Our target was a DUF5615 domain-containing protein from Microcystis: MSEWGIAKMLSFLLDEHISPTVAEQISRKRPEILIFPLITWQEGRYLADSDEIVLKAATEAQLTLVTYDQNTIPPLLCEWGEAQKSHSGVIFIDYQSIPPSNFGLLIRSLLALWDLQGKQDWTNRLVYLKPKI

The starting binder was this nanobody: EVQLVESGGRLVRTGGSLRLSCAASGSISYIVLMGWFRQAPGKEREVVAYIQSYFGHSWHADFVKGRFTISRDNAKNTVYLQMNSLKPEDTAVYYCAALTFNLFLDYWGQGTQVTVSS

Predicted starting complex, target first:
Amino acid sequence: MSEWGIAKMLSFLLDEHISPTVAEQISRKRPEILIFPLITWQEGRYLADSDEIVLKAATEAQLTLVTYDQNTIPPLLCEWGEAQKSHSGVIFIDYQSIPPSNFGLLIRSLLALWDLQGKQDWTNRLVYLKPKI
Amino acid sequence: EVQLVESGGRLVRTGGSLRLSCAASGSISYIVLMGWFRQAPGKEREVVAYIQSYFGHSWHADFVKGRFTISRDNAKNTVYLQMNSLKPEDTAVYYCAALTFNLFLDYWGQGTQVTVSS
């Protein structure tokens, strides 16, 4: 993997509320960033699955889940912590600070996070995405 | 399980052109990147170019920009490396590689020799 010239870096799985256009635009601007929309990831295999199945699949693929869902994911992460299960990180987004319809703000915010913290160890890491105006 | 078969390496003159091919088979839906690496004698293997399977965006190393172009044919599950303005320092074994969704697993072809003569 390191032979690709891609450092072990933050890689994103965007939940179903995030337009695939966000992933496409980031991939076009920065081909070294691995980013996948859940809607089409593995031909849409996980789109209707439970949060736990999605989180497990993301962790196996070493993808950090990017989600607006702050209600069902946190209790699941508590259960995983008690069971000593690891995950590859979760990035939470607040609807009011970064609306899903504002692609430009979301793209800039994800790119800023990747540039500042992408080389960190994302195992079990939880971050709230800060808007980059 | 991904199998990669390269072809197209041969002897060419300085300033010449060559196109390498890499056909992928097996569990190809899991591939997220395909690319080309090269290894000259006594040197470490280095990445030349790669292309994203889903979005089709590509990256090229600075030492080949303007001379080499990676491309793909999704219908054939094949990637190509068009190599123009070849130089003796481009002489190497060229390997096709694939990165899958399981980032622990890279797949490699057997390599194809490219030799650029003066």

At one end of the site, the target's Trp4 lay against the nanobody's Leu33, Phe37, Tyr50, Ala97 and Leu99, while neighboring target Glu3 formed a salt bridge with framework Arg45. The nanobody's CDR2 loop covered the target helix carrying Ala23, Glu24, Ser27 and Arg28, and CDR3 reached the target's Phe36, Trp41 and Gln62.

Residues are numbered sequentially along each chain, not by an antibody scheme. Every structure, and every judgment that a mutation strengthened, weakened or maintained binding, came from computation rather than measurement.

## Round 1: Leu103→Ile

We began in CDR3, where Leu103, which only grazed the target's Gln62, became isoleucine. The mutation was predicted to be neutral. Isoleucine settled against Gln62, and binder His57 picked up target Pro31, but these contacts apparently added little. The start remained the running best.

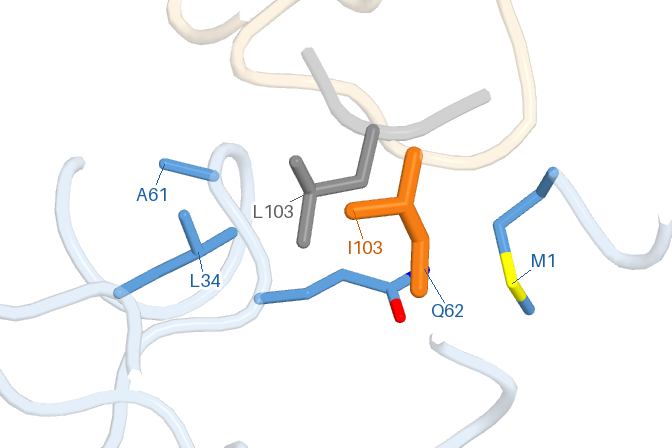
Leu103→Ile, with the old side chain in gray, the new one in orange, and target Met1, Leu34, Ala61 and Gln62 in blue. Here and below, any dashes link polar atoms that lie close in one sampled model; the text goes by what most predictions agree on, which may be fewer bonds.

## Round 2: Ser58→Ile

In CDR2, Ser58 made glancing contact with target Pro31. With isoleucine there, computed binding went down, so serine stayed. No reliable pose emerged, and we can only speculate that a branched, nonpolar side chain fitted poorly.

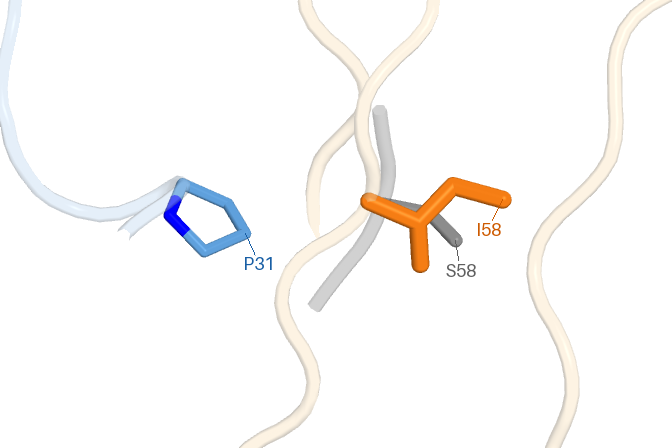
Ser58→Ile beside target Pro31.

## Round 3: Ser58→Phe

The same serine, at the fringe of target Pro31, next became phenylalanine. This was predicted to destabilize the complex and was dropped. Again there was no trustworthy structure, but the two results suggested a preference for something small or polar.

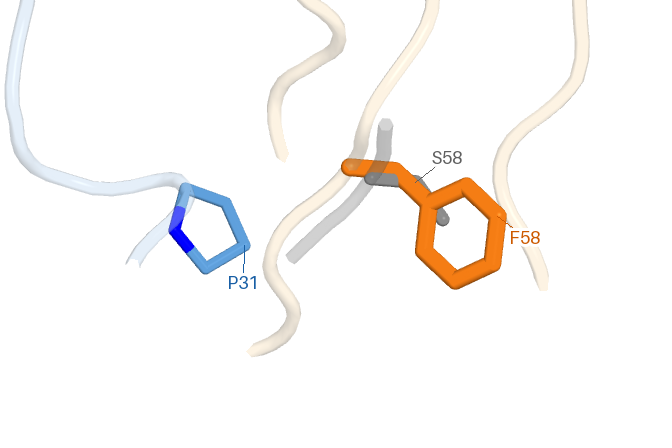
Ser58→Phe beside target Pro31.

## Round 4: Phe104→Ser

Phe104 in CDR3, whose ring rested on target Gln62, was replaced by serine. Computed binding went up, and this became the running best.

Serine hydrogen-bonded to Gln62. Elsewhere, binder Leu103 gained target Leu34, while binder Tyr54 lost target Pro37. A glutamine's amide can both donate and accept hydrogen bonds, so a small hydroxyl probably suited it better than a bulky hydrophobic ring.

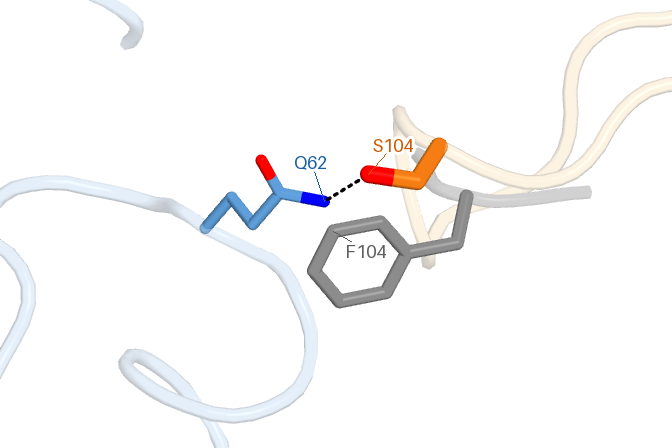
Phe104→Ser with target Gln62.

## Round 5: Phe101→Leu

Leucine then replaced another CDR3 ring, Phe101, which lay against target Phe36, Trp41 and Gln42. Computed binding held steady, and phenylalanine was retained. Leucine kept Trp41 and Gln42 and traded Phe36 for target Ala61, so another hydrophobic side chain seemed adequate. Binder Ser104 also lost its hydrogen bond, a hint that this bond might not fully explain the previous round.

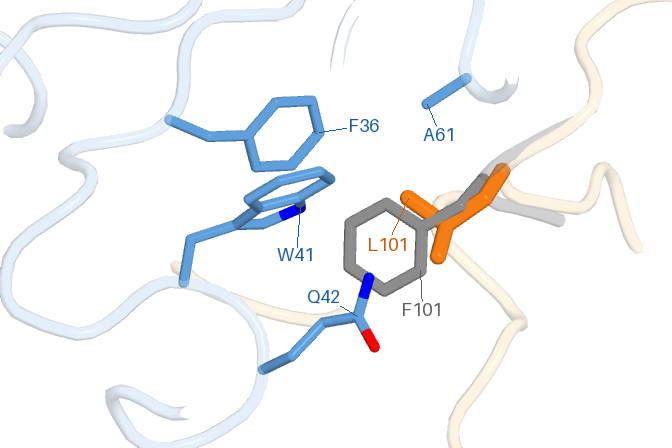
Phe101→Leu among target Phe36, Trp41, Gln42 and Ala61.

## Round 6: His57→Val

His57 in CDR2 hydrogen-bonded to Glu24 of the target helix and leaned on its Ser27 and Arg28. Substituting valine was predicted to be neutral, leaving the running best unchanged. Valine gave up the hydrogen bond, kept the other contacts and added target Pro31, which may have compensated.

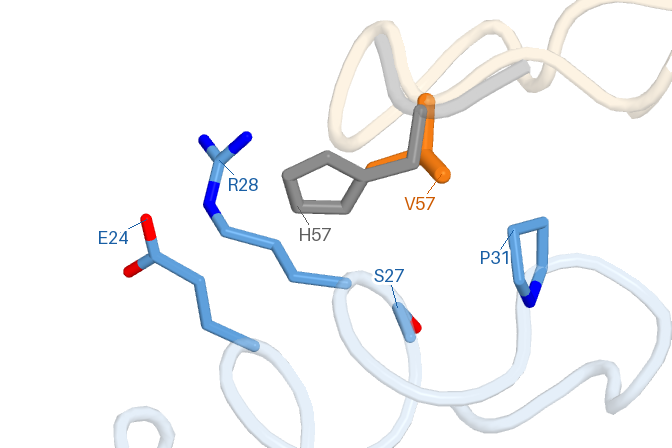
His57→Val with target Glu24, Ser27, Arg28 and Pro31.

## Round 7: Tyr50→Val

Valine was also tried at Tyr50 in CDR2, which sat against target Trp4. The mutation was predicted to be deleterious and was discarded. Its pose was too uncertain to interpret, though valine plausibly lacked the reach and broad surface that tyrosine offered the tryptophan.

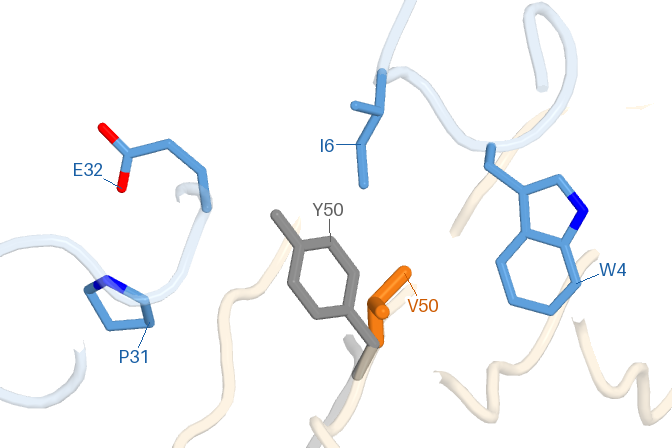
Tyr50→Val with target Trp4, Ile6, Pro31 and Glu32.

## Round 8: Tyr54→Phe

This mutation removed the hydroxyl from CDR2's Tyr54, which contacted target Thr40. Computed binding hardly moved, and tyrosine stayed. Phenylalanine still met Thr40, suggesting that the ring was sufficient in this design.

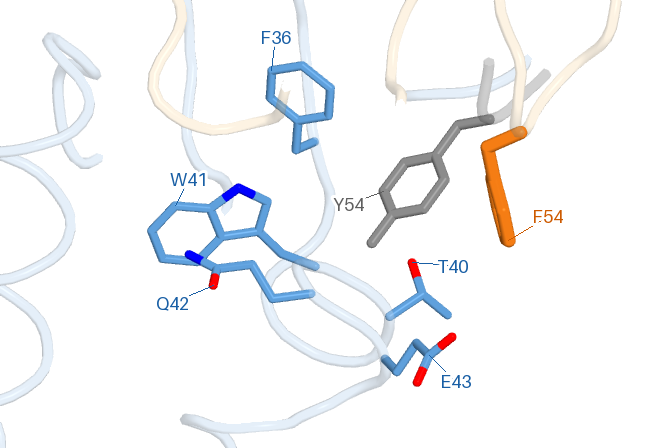
Tyr54→Phe near target Phe36, Thr40, Trp41 and Gln42.

## Round 9: His57→Ser

Binder His57, still engaging target Glu24, Ser27 and Arg28, now became serine. The prediction was neutral, so histidine remained. Serine hydrogen-bonded to the Ser27 side chain and the backbones of Ser27 and Arg28, and touched target Pro31, while binder Trp59 gained target Glu32. These additions may simply have balanced the loss of Glu24.

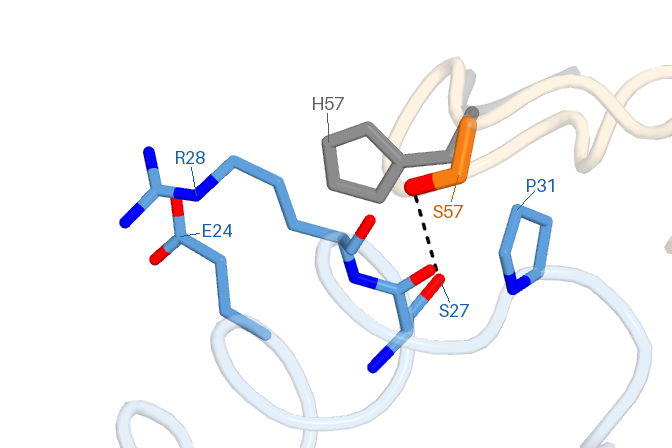
His57→Ser with target Glu24, Ser27, Arg28 and Pro31.

## Round 10: Asn102→Pro

Back in CDR3, Asn102 lightly brushed target Glu60 and Gln62. When it became proline, computed binding went up sharply, and Pro102 joined Ser104 in the running best.

Proline itself only skimmed target Glu60, Ala61 and Gln62, too little to explain the gain. Around it, binder Val32 shifted from target Phe36 to Leu34, and binder Tyr54 and Leu99 gained target Pro37 and Ala7, respectively. Binder Phe101 lost target Gln42, and binder Asp106 lost a hydrogen bond to target Trp4. Because proline restricts the backbone, it may have held CDR3 in a shape suited to the site.

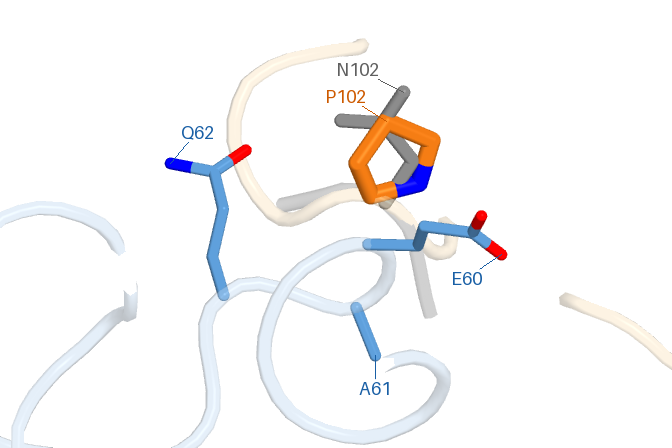
Asn102→Pro near target Glu60, Ala61 and Gln62.

## Round 11: His57→Ser

With Pro102 in place, serine again replaced binder His57, which had kept its bond to target Glu24 and its contacts with Ser27 and Arg28. This time the mutation was predicted to stabilize the complex, and it entered the running best.

Serine hydrogen-bonded to both the side chain and backbone of target Ser27 and rested against Pro31. Those contacts resembled round 9's and did not explain the different outcome. Perhaps proline had subtly changed how the nanobody sat. A mutation's value can depend on the sequence around it.

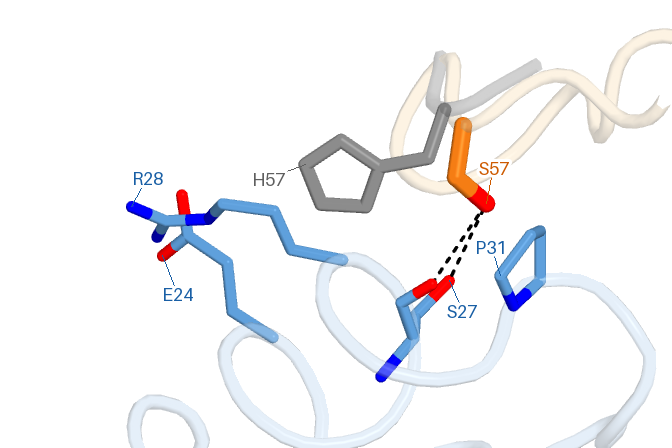
His57→Ser alongside target Glu24, Ser27, Arg28 and Pro31.

## Round 12: Phe55→Thr

Phe55 in CDR2 spanned the target's Ala23, Glu24, Ser27 and Pro37. Changing it to threonine was predicted to be strongly deleterious, and the running best stood. Threonine reached only Ser27. Among other shifts, binder Tyr54 lost Pro37 and binder Tyr50 lost a hydrogen bond to the target's Pro31 backbone. The short, polar side chain probably left much of this surface uncovered.

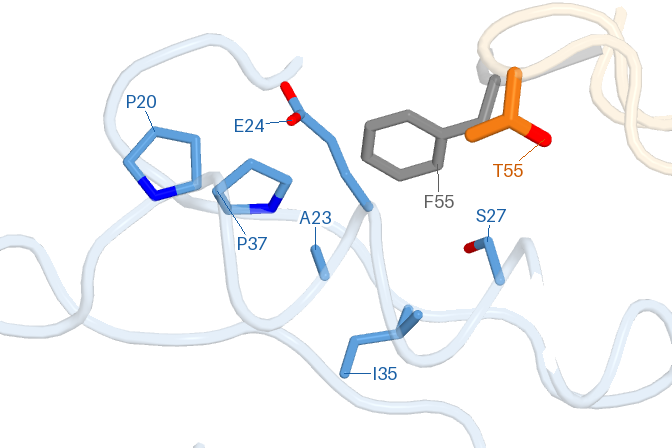
Phe55→Thr with target Ala23, Glu24, Ser27 and Pro37.

## Round 13: Phe55→Leu

Leucine next replaced the same ring between the target's helix and Pro37. Computed binding went down steeply, so phenylalanine stayed. Leucine touched only target Glu24, binder Tyr54 let go of target Thr40, and binder Tyr50 again lost its backbone partner. Hydrophobicity alone seemed insufficient, as both replacements lacked the ring's size and flat shape.

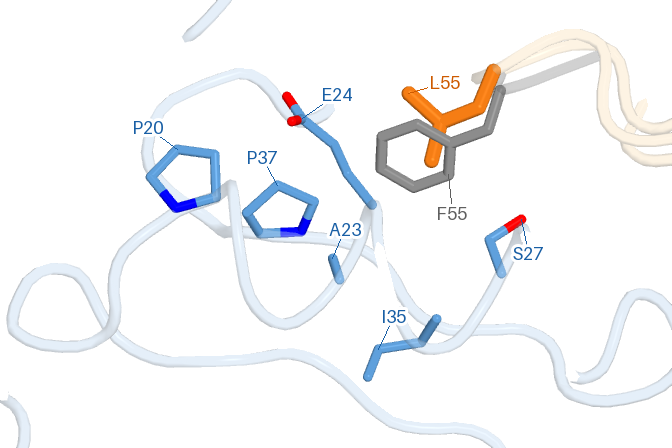
Phe55→Leu with target Ala23, Glu24, Ser27 and Pro37.

## Round 14: Leu99→Arg

Leu99 in CDR3, nestled against target Trp4 and Ala7, became arginine. This was predicted to destabilize the complex severely and was not kept. Arginine retained Trp4 but lost Ala7. Despite some new contacts elsewhere, binder Tyr50, Ser104 and Asp106 lost hydrogen bonds. A long, charged side chain in this nonpolar patch likely disturbed the wider fit.

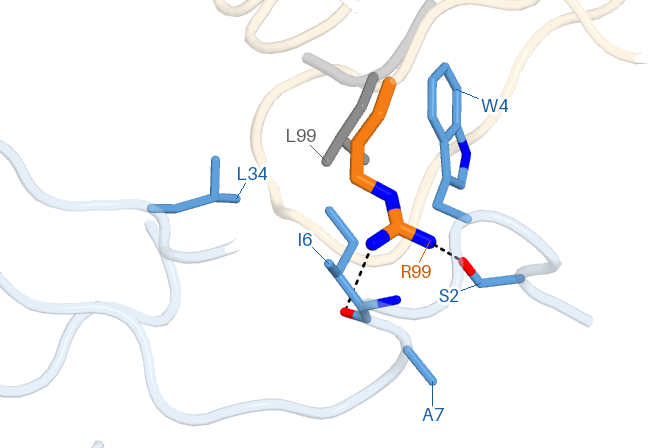
Leu99→Arg among target Ser2, Trp4, Ile6, Ala7 and Leu34.

## Round 15: Asp106→Arg

Asp106 in CDR3 hydrogen-bonded to target Ser2 and the backbone of Glu3. When arginine reversed its charge, computed binding went down, and aspartate was kept. Arginine made only faint contact with target Trp4, Ala7 and Lys8, and the losses elsewhere included binder Arg45's salt bridge to Glu3. The likely trouble was that arginine's side chain cannot accept hydrogen bonds as aspartate's does, perhaps compounded by repulsion from Lys8.

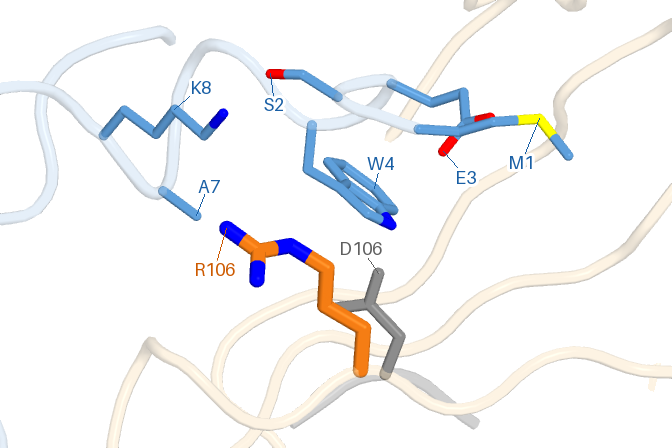
Asp106→Arg with target Ser2, Glu3, Trp4, Ala7 and Lys8.

## The overall best

The best design carried Phe104→Ser, Asn102→Pro and His57→Ser, and its predicted binding was far better than the start's. Here is its sequence: EVQLVESGGRLVRTGGSLRLSCAASGSISYIVLMGWFRQAPGKEREVVAYIQSYFGSSWHADFVKGRFTISRDNAKNTVYLQMNSLKPEDTAVYYCAALTFPLSLDYWGQGTQVTVSS

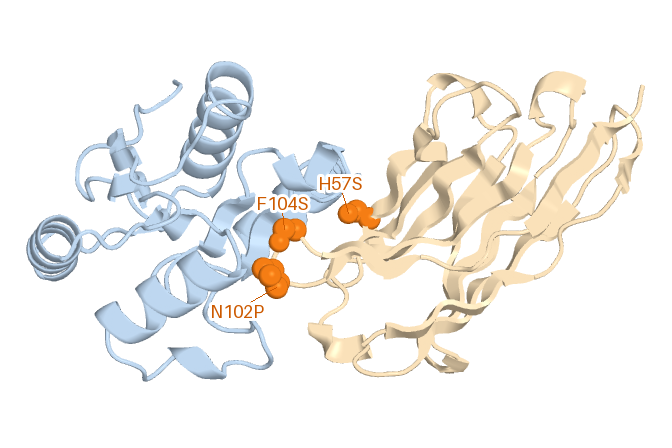
The final complex, with the target in pale blue, the binder in pale orange, and side chains that differ from the start as orange spheres.

So what did this target want from a binder? The predictions favored aromatic and nonpolar side chains around its Trp4, supplied by binder Tyr50 and Leu99, and a broad ring at binder position 55, bridging the target's helix and Pro37. At the target's N-terminus they favored binder Asp106 as a hydrogen-bond acceptor, alongside the modelled Arg45 salt bridge, whose arginine was never varied.

Elsewhere on the binder, they favored serine at 104 facing target Gln62, proline at 102 and, once that proline was present, serine at 57 facing target Ser27. Binder positions 54, 101 and 103 tolerated conservative swaps. The predictions argued against shrinking Tyr50 or Phe55, putting arginine at 99 or 106, and giving position 58 a bulky hydrophobic side chain.